# A nanobody designed against a BrnT family toxin

The nanobody covered a surface of the BrnT family toxin made up of an N-terminal helix, an exposed strand with its adjoining loop, and the C-terminal end of the chain. All structures and binding outcomes described here were predicted by a model rather than measured.

Target sequence: MTESLTHLFAGISEFGWNPPKRESNLIDHKIDFAHVRQIFDGYIFVRRSDRHGEIRYQIFGYLEGREVAVACTIRGTFCHIISARRARKDERRKYYDRL

Starting nanobody: EVQLVESGGGLVQPGGSLRLSCAASGFTFSGSSAIHWVRRAPGKGEELVARIFPGDGSTYYADSVKGRFTISADISKNTAYLQMNSLRVEDTAVYYCARIYTRQIGGDALIRYRHWGQGTLVTVSS

Predicted structure:
Amino acid sequence: MTESLTHLFAGISEFGWNPPKRESNLIDHKIDFAHVRQIFDGYIFVRRSDRHGEIRYQIFGYLEGREVAVACTIRGTFCHIISARRARKDERRKYYDRL
Amino acid sequence: EVQLVESGGGLVQPGGSLRLSCAASGFTFSGSSAIHWVRRAPGKGEELVARIFPGDGSTYYADSVKGRFTISADISKNTAYLQMNSLRVEDTAVYYCARIYTRQIGGDALIRYRHWGQGTLVTVSS
Repeated sequence: MTESLTHLFAGISEFGWNPPKRESNLIDHKIDFAHVRQIFDGYIFVRRSDRHGEIRYQIFGYLEGREVAVACTIRGTFCHIISARRARKDERRKYYDRL
Repeated sequence: EVQLVESGGGLVQPGGSLRLSCAASGFTFSGSSAIHWVRRAPGKGEELVARIFPGDGSTYYADSVKGRFTISADISKNTAYLQMNSLRVEDTAVYYCARIYTRQIGGDALIRYRHWGQGTLVTVSS
């Protein structure tokens, strides 16, 4: 199962989102979905995080001086961003402990 | 220091073939790494062409190259290859290889994308 996470996320090459959600996320969290791709320039941690019967993933990474948590779905090489927020203190600790 | 050095590019006519090489140093090919071939055509962004996990041999190909390109790895030489057959003018680009580091950590995965080297130019022209 963990091998499928590495294969899935090693192949991501395209990103997309719902445009109204991009706008609300920028207002609510001060994180622009269009910049989220940049977290792949460093280390990321990924886990499966199903919600409402839908297979979802969380990506933890570093964006513009901040640790962020990104919720997404994946289809092939396409990553659909659902939300992006500042990582919580416990999530930031896990991110650094695993480096 | 992780380094990847691409070679094997050149000028070829449509329908021709080339074999690209990606020699790696600073790490060994294992289940913790994936190797990408990525291309960048003039005035265009980056396109993932193919990926291999050398540890288990699993592969991915972009739809634009399926059936024409084959990625492989020789663990003993720490080298990955891209065999490109039935080349088209649209395949003209600088080709880069890149390492993706992966590690299982409990139920989670650590992933790091690496920048590619200087690349190797493939020109397909009649």

Residues are numbered sequentially along each chain, not by an antibody scheme. Initially, the nanobody's CDR2 lay against the target helix at His7 and Ala10, while CDR3 formed backbone hydrogen bonds with target Ile44 and Val46. Each round edited the reference, meaning the best nanobody so far, and was compared with it.

## Round 1: Phe53Ser/Asp108Glu

Binder Phe53 rested on target His7 and Ala10, while Asp108 contacted target Arg47 and formed a salt bridge with Arg98. Predicted binding was reduced, and no reliable complex emerged. Losing the aromatic ring may have mattered, but the edits were not separated.

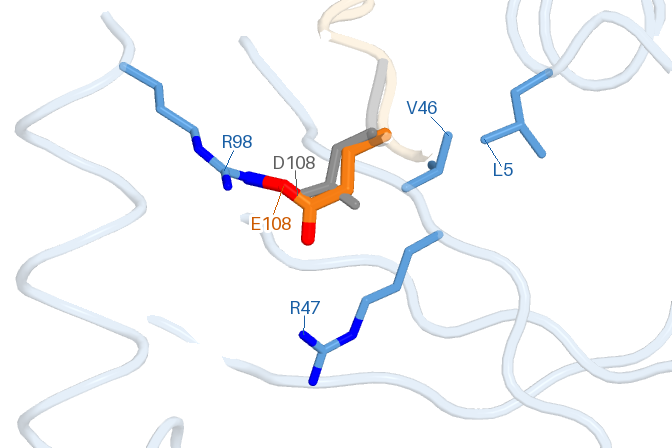
Asp108Glu is shown near target Arg47 and Arg98, with the old side chain gray, the new one orange and target residues blue. Here and below, any dashes link polar atoms that lie close in one sampled model; the text follows the consensus of the predictions, so the two can differ.

## Round 2: Ile105Trp

In CDR3, Ile105 lay against target Arg98. The variant was predicted to bind worse and could not be placed with confidence. Tryptophan may have been too bulky there.

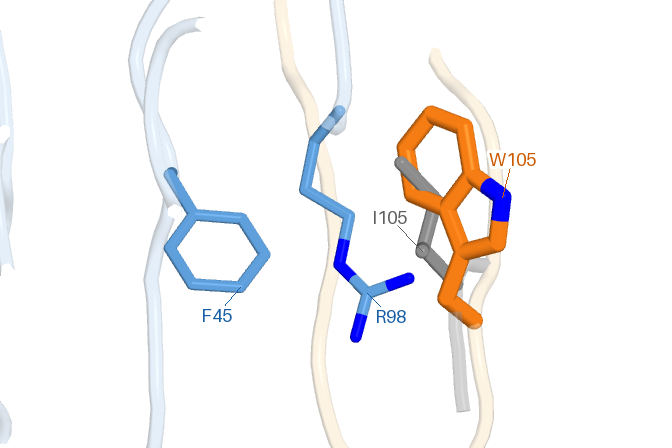
Ile105Trp appears beside target Phe45 and Arg98.

## Round 3: Ser32Thr/Gly107Ser/Ile111Phe/Tyr113Phe

Binder Ser32 had no steady contact, and Gly107 grazed target Leu5. Ile111 sat against target Phe9, Ile44 and Val46, and Tyr113 against target Phe40. Predicted binding was weaker, with an uncertain pose. A ring at 111 might have crowded the hydrophobic patch, though no edit was isolated.

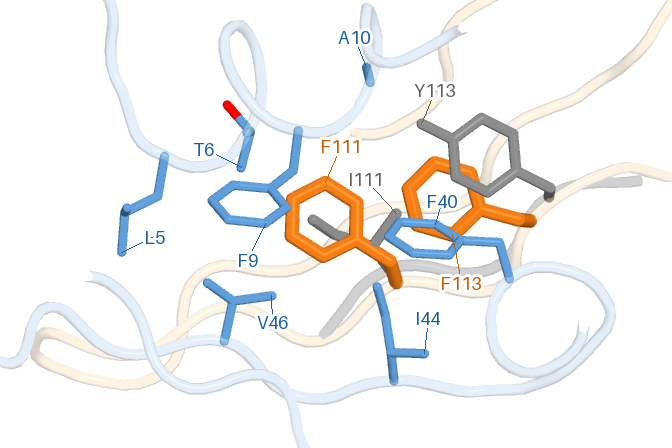
Ile111Phe/Tyr113Phe is drawn with target Phe9, Phe40, Ile44 and Val46.

## Round 4: Gly107Ser

Gly107, in CDR3, only brushed target Leu5. Predicted binding was improved, and the variant became the reference.

Serine made equally little contact. Binder Leu48 shifted from target Gly11 to Ser13, Arg51 exchanged its hydrogen bond to the target His7 backbone for contact with Gly11, and binder Asp108 lost its salt bridge. These changes did not explain the gain; serine, being less flexible than glycine, may have steadied the loop.

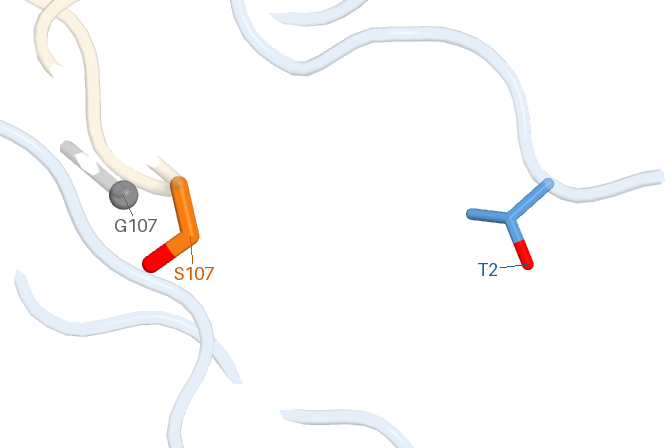
Gly107Ser is shown with target Thr2.

## Round 5: Phe53Ile

The ring of binder Phe53 covered target His7 and Ala10. With isoleucine, predicted binding was far weaker and no dependable pose was found. A branched aliphatic side chain probably could not replace a flat ring against the helix.

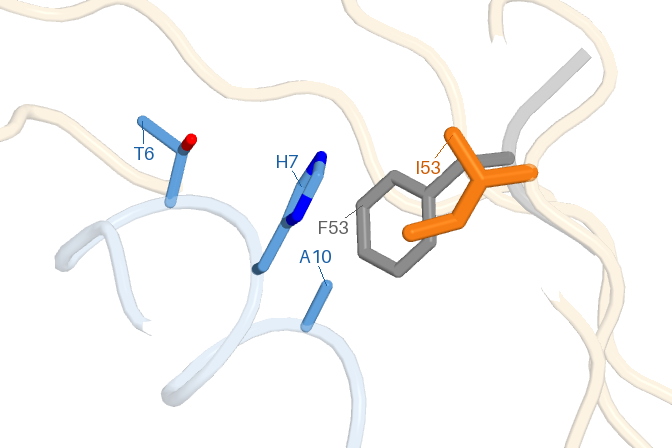
Phe53Ile appears with target Thr6, His7 and Ala10.

## Round 6: Arg51Phe/Thr102Tyr

Arg51 in CDR2 touched target Gly11, and Thr102 in CDR3 touched target Thr6. The pair was inferior by the score. The model could not settle on a pose, leaving the cause unclear.

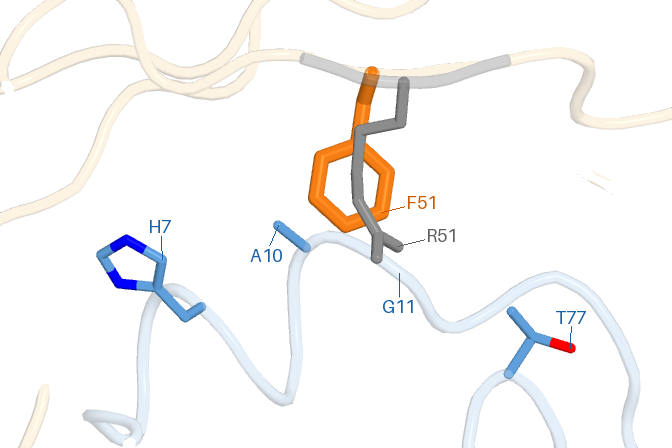
Arg51Phe is drawn near target His7, Ala10 and Gly11.

## Round 7: Ser32Tyr/Ala109Leu

Binder Ser32 lacked a stable partner, whereas Ala109 contacted target Leu5 and Thr6 and paired with the Val46 backbone. Predicted binding was greatly reduced, without a trustworthy complex. Leucine may have fitted poorly between helix and strand, although the tyrosine could also have contributed.

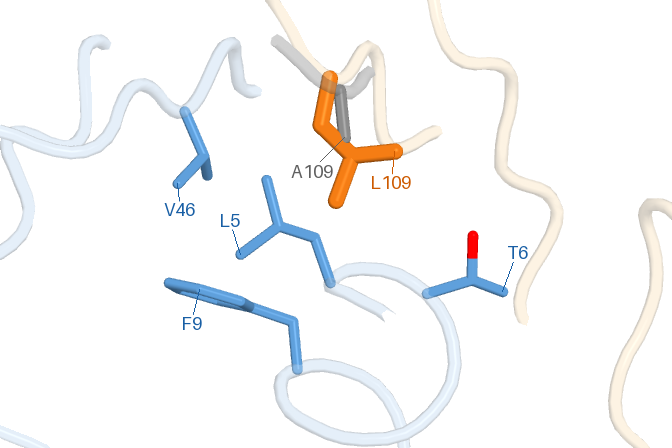
Ala109Leu is shown among target Leu5, Thr6, Phe9 and Val46.

## Round 8: Arg51Thr/Asp56Ser

Within CDR2, Arg51 met target Gly11 and Asp56 hydrogen-bonded to target His7. The variant was predicted to bind much more weakly, and its placement was unresolved. The shorter side chains may have fallen short of the helix.

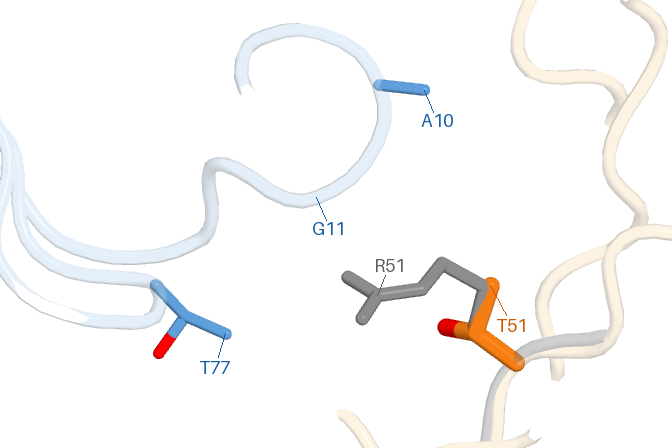
Arg51Thr is laid onto the reference's pose beside target Ala10, Gly11 and Thr77.

## Round 9: Phe53Ile/Thr102Tyr

Binder Phe53 lay on target His7 and Ala10, and Thr102 on target Thr6. Predicted binding was weaker, and the pose was unreliable. Removal of the ring at 53, already unfavorable alone, was a plausible cause.

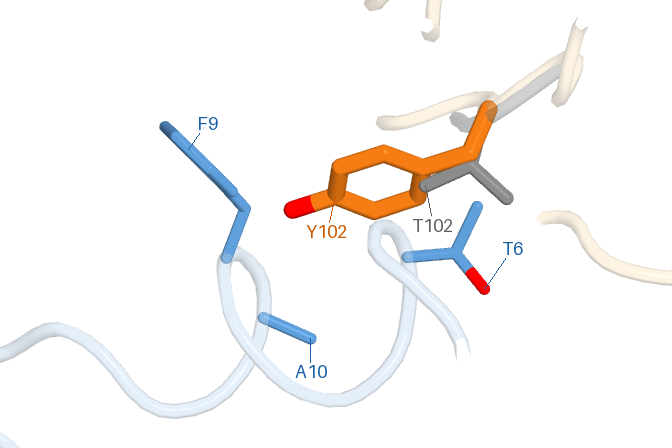
Thr102Tyr appears near target Thr6, Phe9 and Ala10.

## Round 10: Ile111Arg/Tyr113Asn

Binder Ile111 occupied the patch formed by target Phe9, Ile44 and Val46. Tyr113 contacted target Phe40 and hydrogen-bonded to the backbone of Phe9 and Ile12. Predicted binding was sharply reduced, with no credible pose. Placing a charge in a hydrophobic patch was probably costly, but its effect could not be separated from the loss of tyrosine.

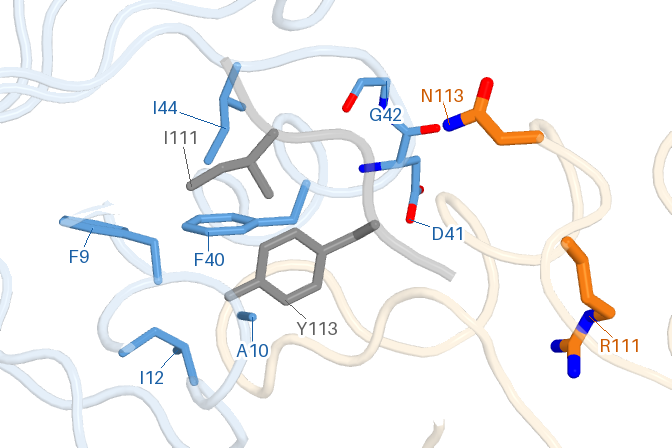
Ile111Arg/Tyr113Asn is overlaid on the reference's pose near target Phe9, Phe40 and Ile44.

## Round 11: Arg51Phe/Thr102Tyr/Arg112Ser/Tyr113Arg

Binder Arg51 and Thr102 touched target Gly11 and Thr6, respectively. Arg112 lay along target Gly42 and Tyr43, while Tyr113 engaged target Phe40 and the backbone of Phe9 and Ile12. This variant was predicted to bind far more tightly, and all four edits were carried forward.

Phe51 and Tyr102 kept their predecessors' partners, Ser112 retained target Tyr43, and Arg113 moved onto target Asp41 and Gly42. Binder Tyr101 largely withdrew from target Tyr43. Because the first two edits had been unfavorable as a pair, the gain apparently required one or both changes at 112 and 113. Positive charge beside target Asp41 may have helped.

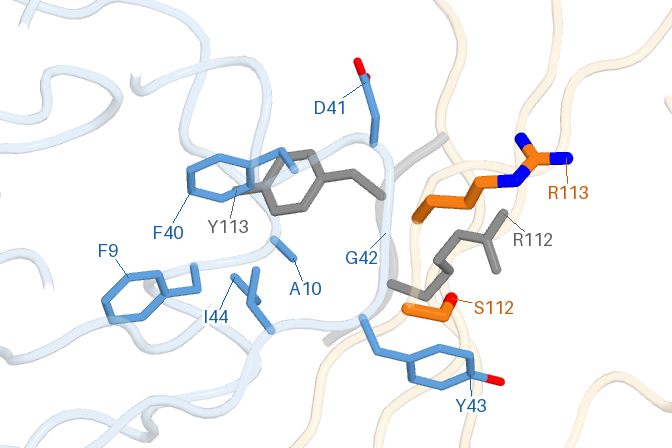
Arg112Ser/Tyr113Arg is shown with target Phe40, Asp41, Gly42 and Tyr43.

## Round 12: Phe51Arg/Tyr102Leu/Arg103Lys/Ser112Asn

Binder Phe51, Tyr102 and Ser112 contacted target Gly11, Thr6 and Tyr43, respectively, and Arg103 hydrogen-bonded to the target Arg98 backbone. Predicted binding was much weaker.

Arg51 met target Ala10, Leu102 met target Thr6 and Ala10, and Asn112 stayed on target Tyr43. Lys103 lost the hydrogen bond and merely skimmed target Thr6. That loss may have contributed, and the restored salt bridge from binder Asp108 to target Arg98 did not compensate.

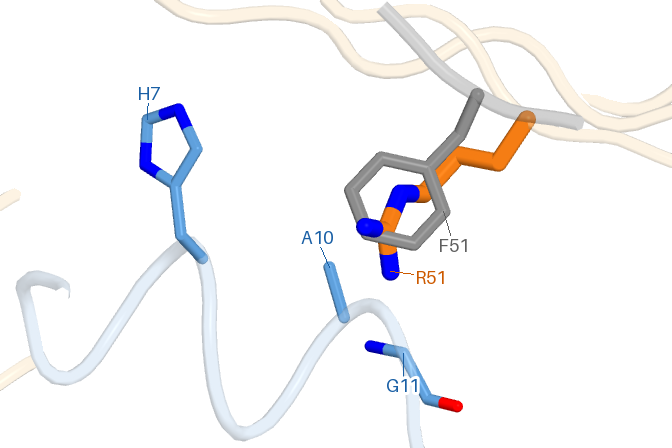
Phe51Arg is drawn beside target His7, Ala10 and Gly11.

## Round 13: Phe53Ile/Ala109Leu

Binder Phe53 spanned target Thr6, His7 and Ala10, while Ala109 touched target Leu5 and paired with Val46. The variant was predicted to bind worse. Leu109 preserved alanine's contacts, but Ile53 reached only target His7, which lost its hydrogen bond to binder Asp56. New helix contacts from binder His36, Phe51 and Tyr102 apparently could not replace the ring.

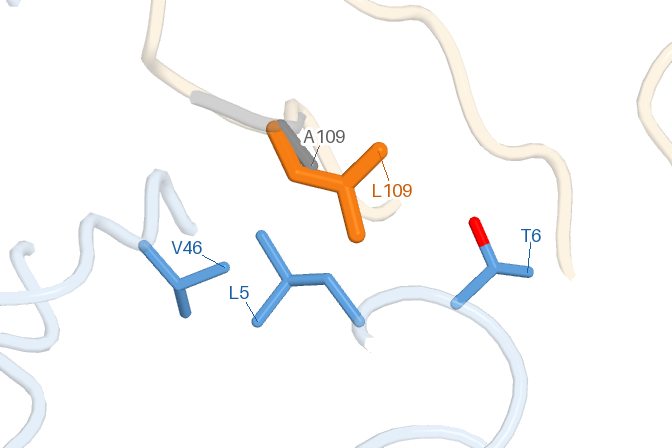
Ala109Leu appears with target Leu5, Thr6 and Val46.

## Round 14: Tyr101Trp

Binder Tyr101 made only glancing contact with target Tyr43. Predicted binding was essentially unchanged, so the reference was retained. Tryptophan engaged no further, suggesting a peripheral position.

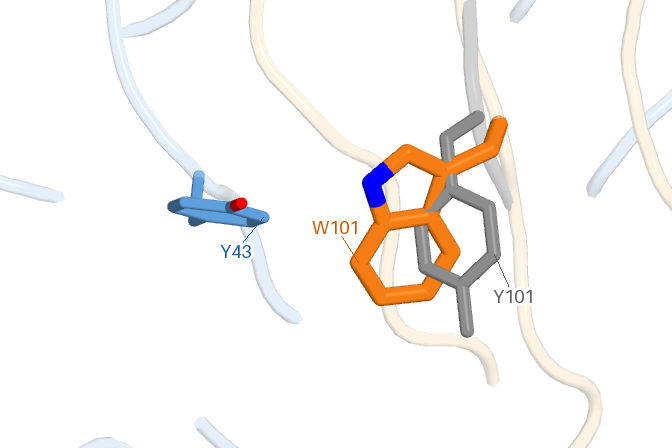
Tyr101Trp is shown next to target Tyr43.

## Round 15: Phe51Met/Gln104Glu

Binder Phe51 rested on target Gly11, and Gln104 scarcely reached target Thr6. Predicted binding was stronger, making this the reference.

Met51 covered both target Ala10 and Gly11, and Glu104 lay against target Thr6 and hydrogen-bonded to it, although binder Ala109 lost contact with target Leu5. Flexible methionine may have followed the shallow surface more closely, and a carboxylate is a good acceptor for a threonine hydroxyl. Either edit could have supplied the gain.

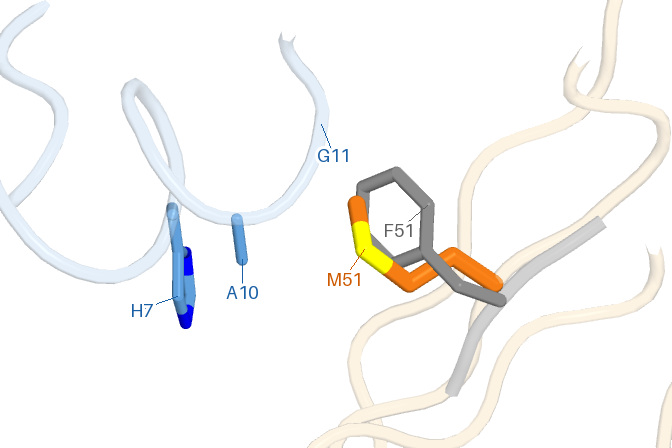
Phe51Met is drawn with target His7, Ala10 and Gly11.

## Round 16: Phe53Ile/Ala109Leu

Binder Phe53 still covered target Thr6, His7 and Ala10, while Ala109 held only its backbone bond to target Val46. Predicted binding was greatly reduced.

Ile53 kept only target His7. Leu109 added target Leu5, Thr6 and Phe9, and binder Tyr102 and Glu104 also gained helix contacts. However, binder His36 and Ile100 lost target Ala10, and Met51 lost target Gly11, suggesting that the helix sat less favorably.

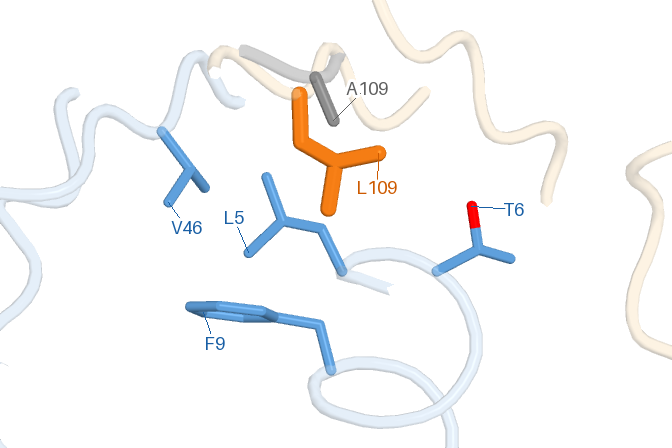
Ala109Leu is shown against target Leu5, Thr6, Phe9 and Val46.

## Round 17: Ser58Ile/Ala109Leu

Binder Ser58 lightly touched target His7, and Ala109 paired with target Val46. The variant was predicted to bind far worse.

Ile58 pressed on target His7, and Leu109 kept the backbone bond while contacting target Leu5, Thr6, Phe9 and Val46. Binder Tyr102, Glu104 and Arg113 gained contacts too, but His36, Met51 and Tyr60 lost theirs with target Ala10, Gly11 and Thr77, respectively. The added bulk may have levered that side of the interface apart.

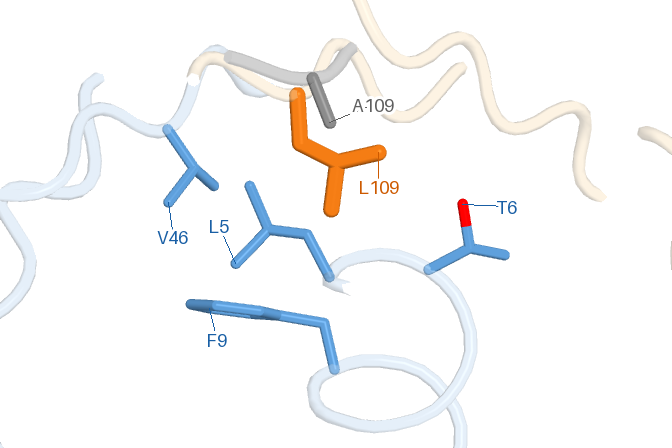
Ala109Leu appears amid target Leu5, Thr6, Phe9 and Val46.

## The final design and the target's preferences

The best design came from round 15 and carried Arg51Met/Thr102Tyr/Gln104Glu/Gly107Ser/Arg112Ser/Tyr113Arg. It was predicted to bind far better than the starting nanobody, with moderate confidence in the modelled interface.

Final nanobody: EVQLVESGGGLVQPGGSLRLSCAASGFTFSGSSAIHWVRRAPGKGEELVAMIFPGDGSTYYADSVKGRFTISADISKNTAYLQMNSLRVEDTAVYYCARIYYREIGSDALISRRHWGQGTLVTVSS

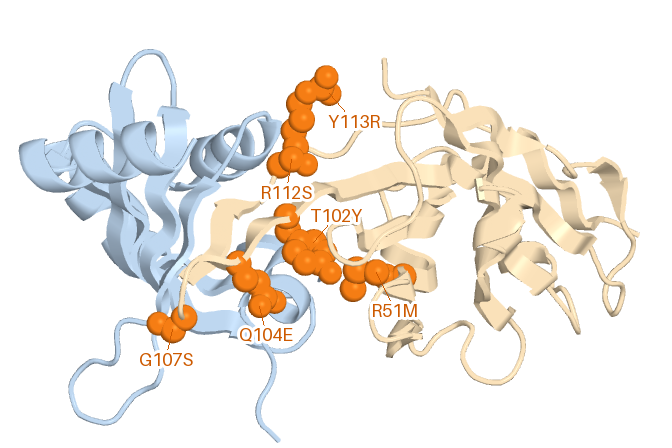
The final complex is shown with the target pale blue, the binder pale orange and side chains differing from the start as orange spheres.

Along the target helix, the predictions favor an aromatic ring at binder position 53 over target Thr6, His7 and Ala10, supported by hydrogen bonds from binder His36 and Asp56. They also favor, as a pair, flexible Met51 over target Ala10 and Gly11 and the acceptor Glu104 beside target Thr6.

Along the strand, they favor backbone pairing with target Val46 and Ile44 through a small Ala109 and an aliphatic Ile111, with serine nearby at binder position 107. Small, polar Ser112 and positive Arg113, near target Tyr43 and Asp41, were favored in a combination that included binder Tyr102. At target Arg98, the predictions support keeping binder Arg103 and Ile105.

They disfavor removing the ring at 53 or placing tryptophan at 105. Every variant with leucine at 109 or a replacement for Ile111 was also predicted to bind worse, although those edits were never tested alone. Added contacts brought no predicted benefit when the existing fit against the helix was lost.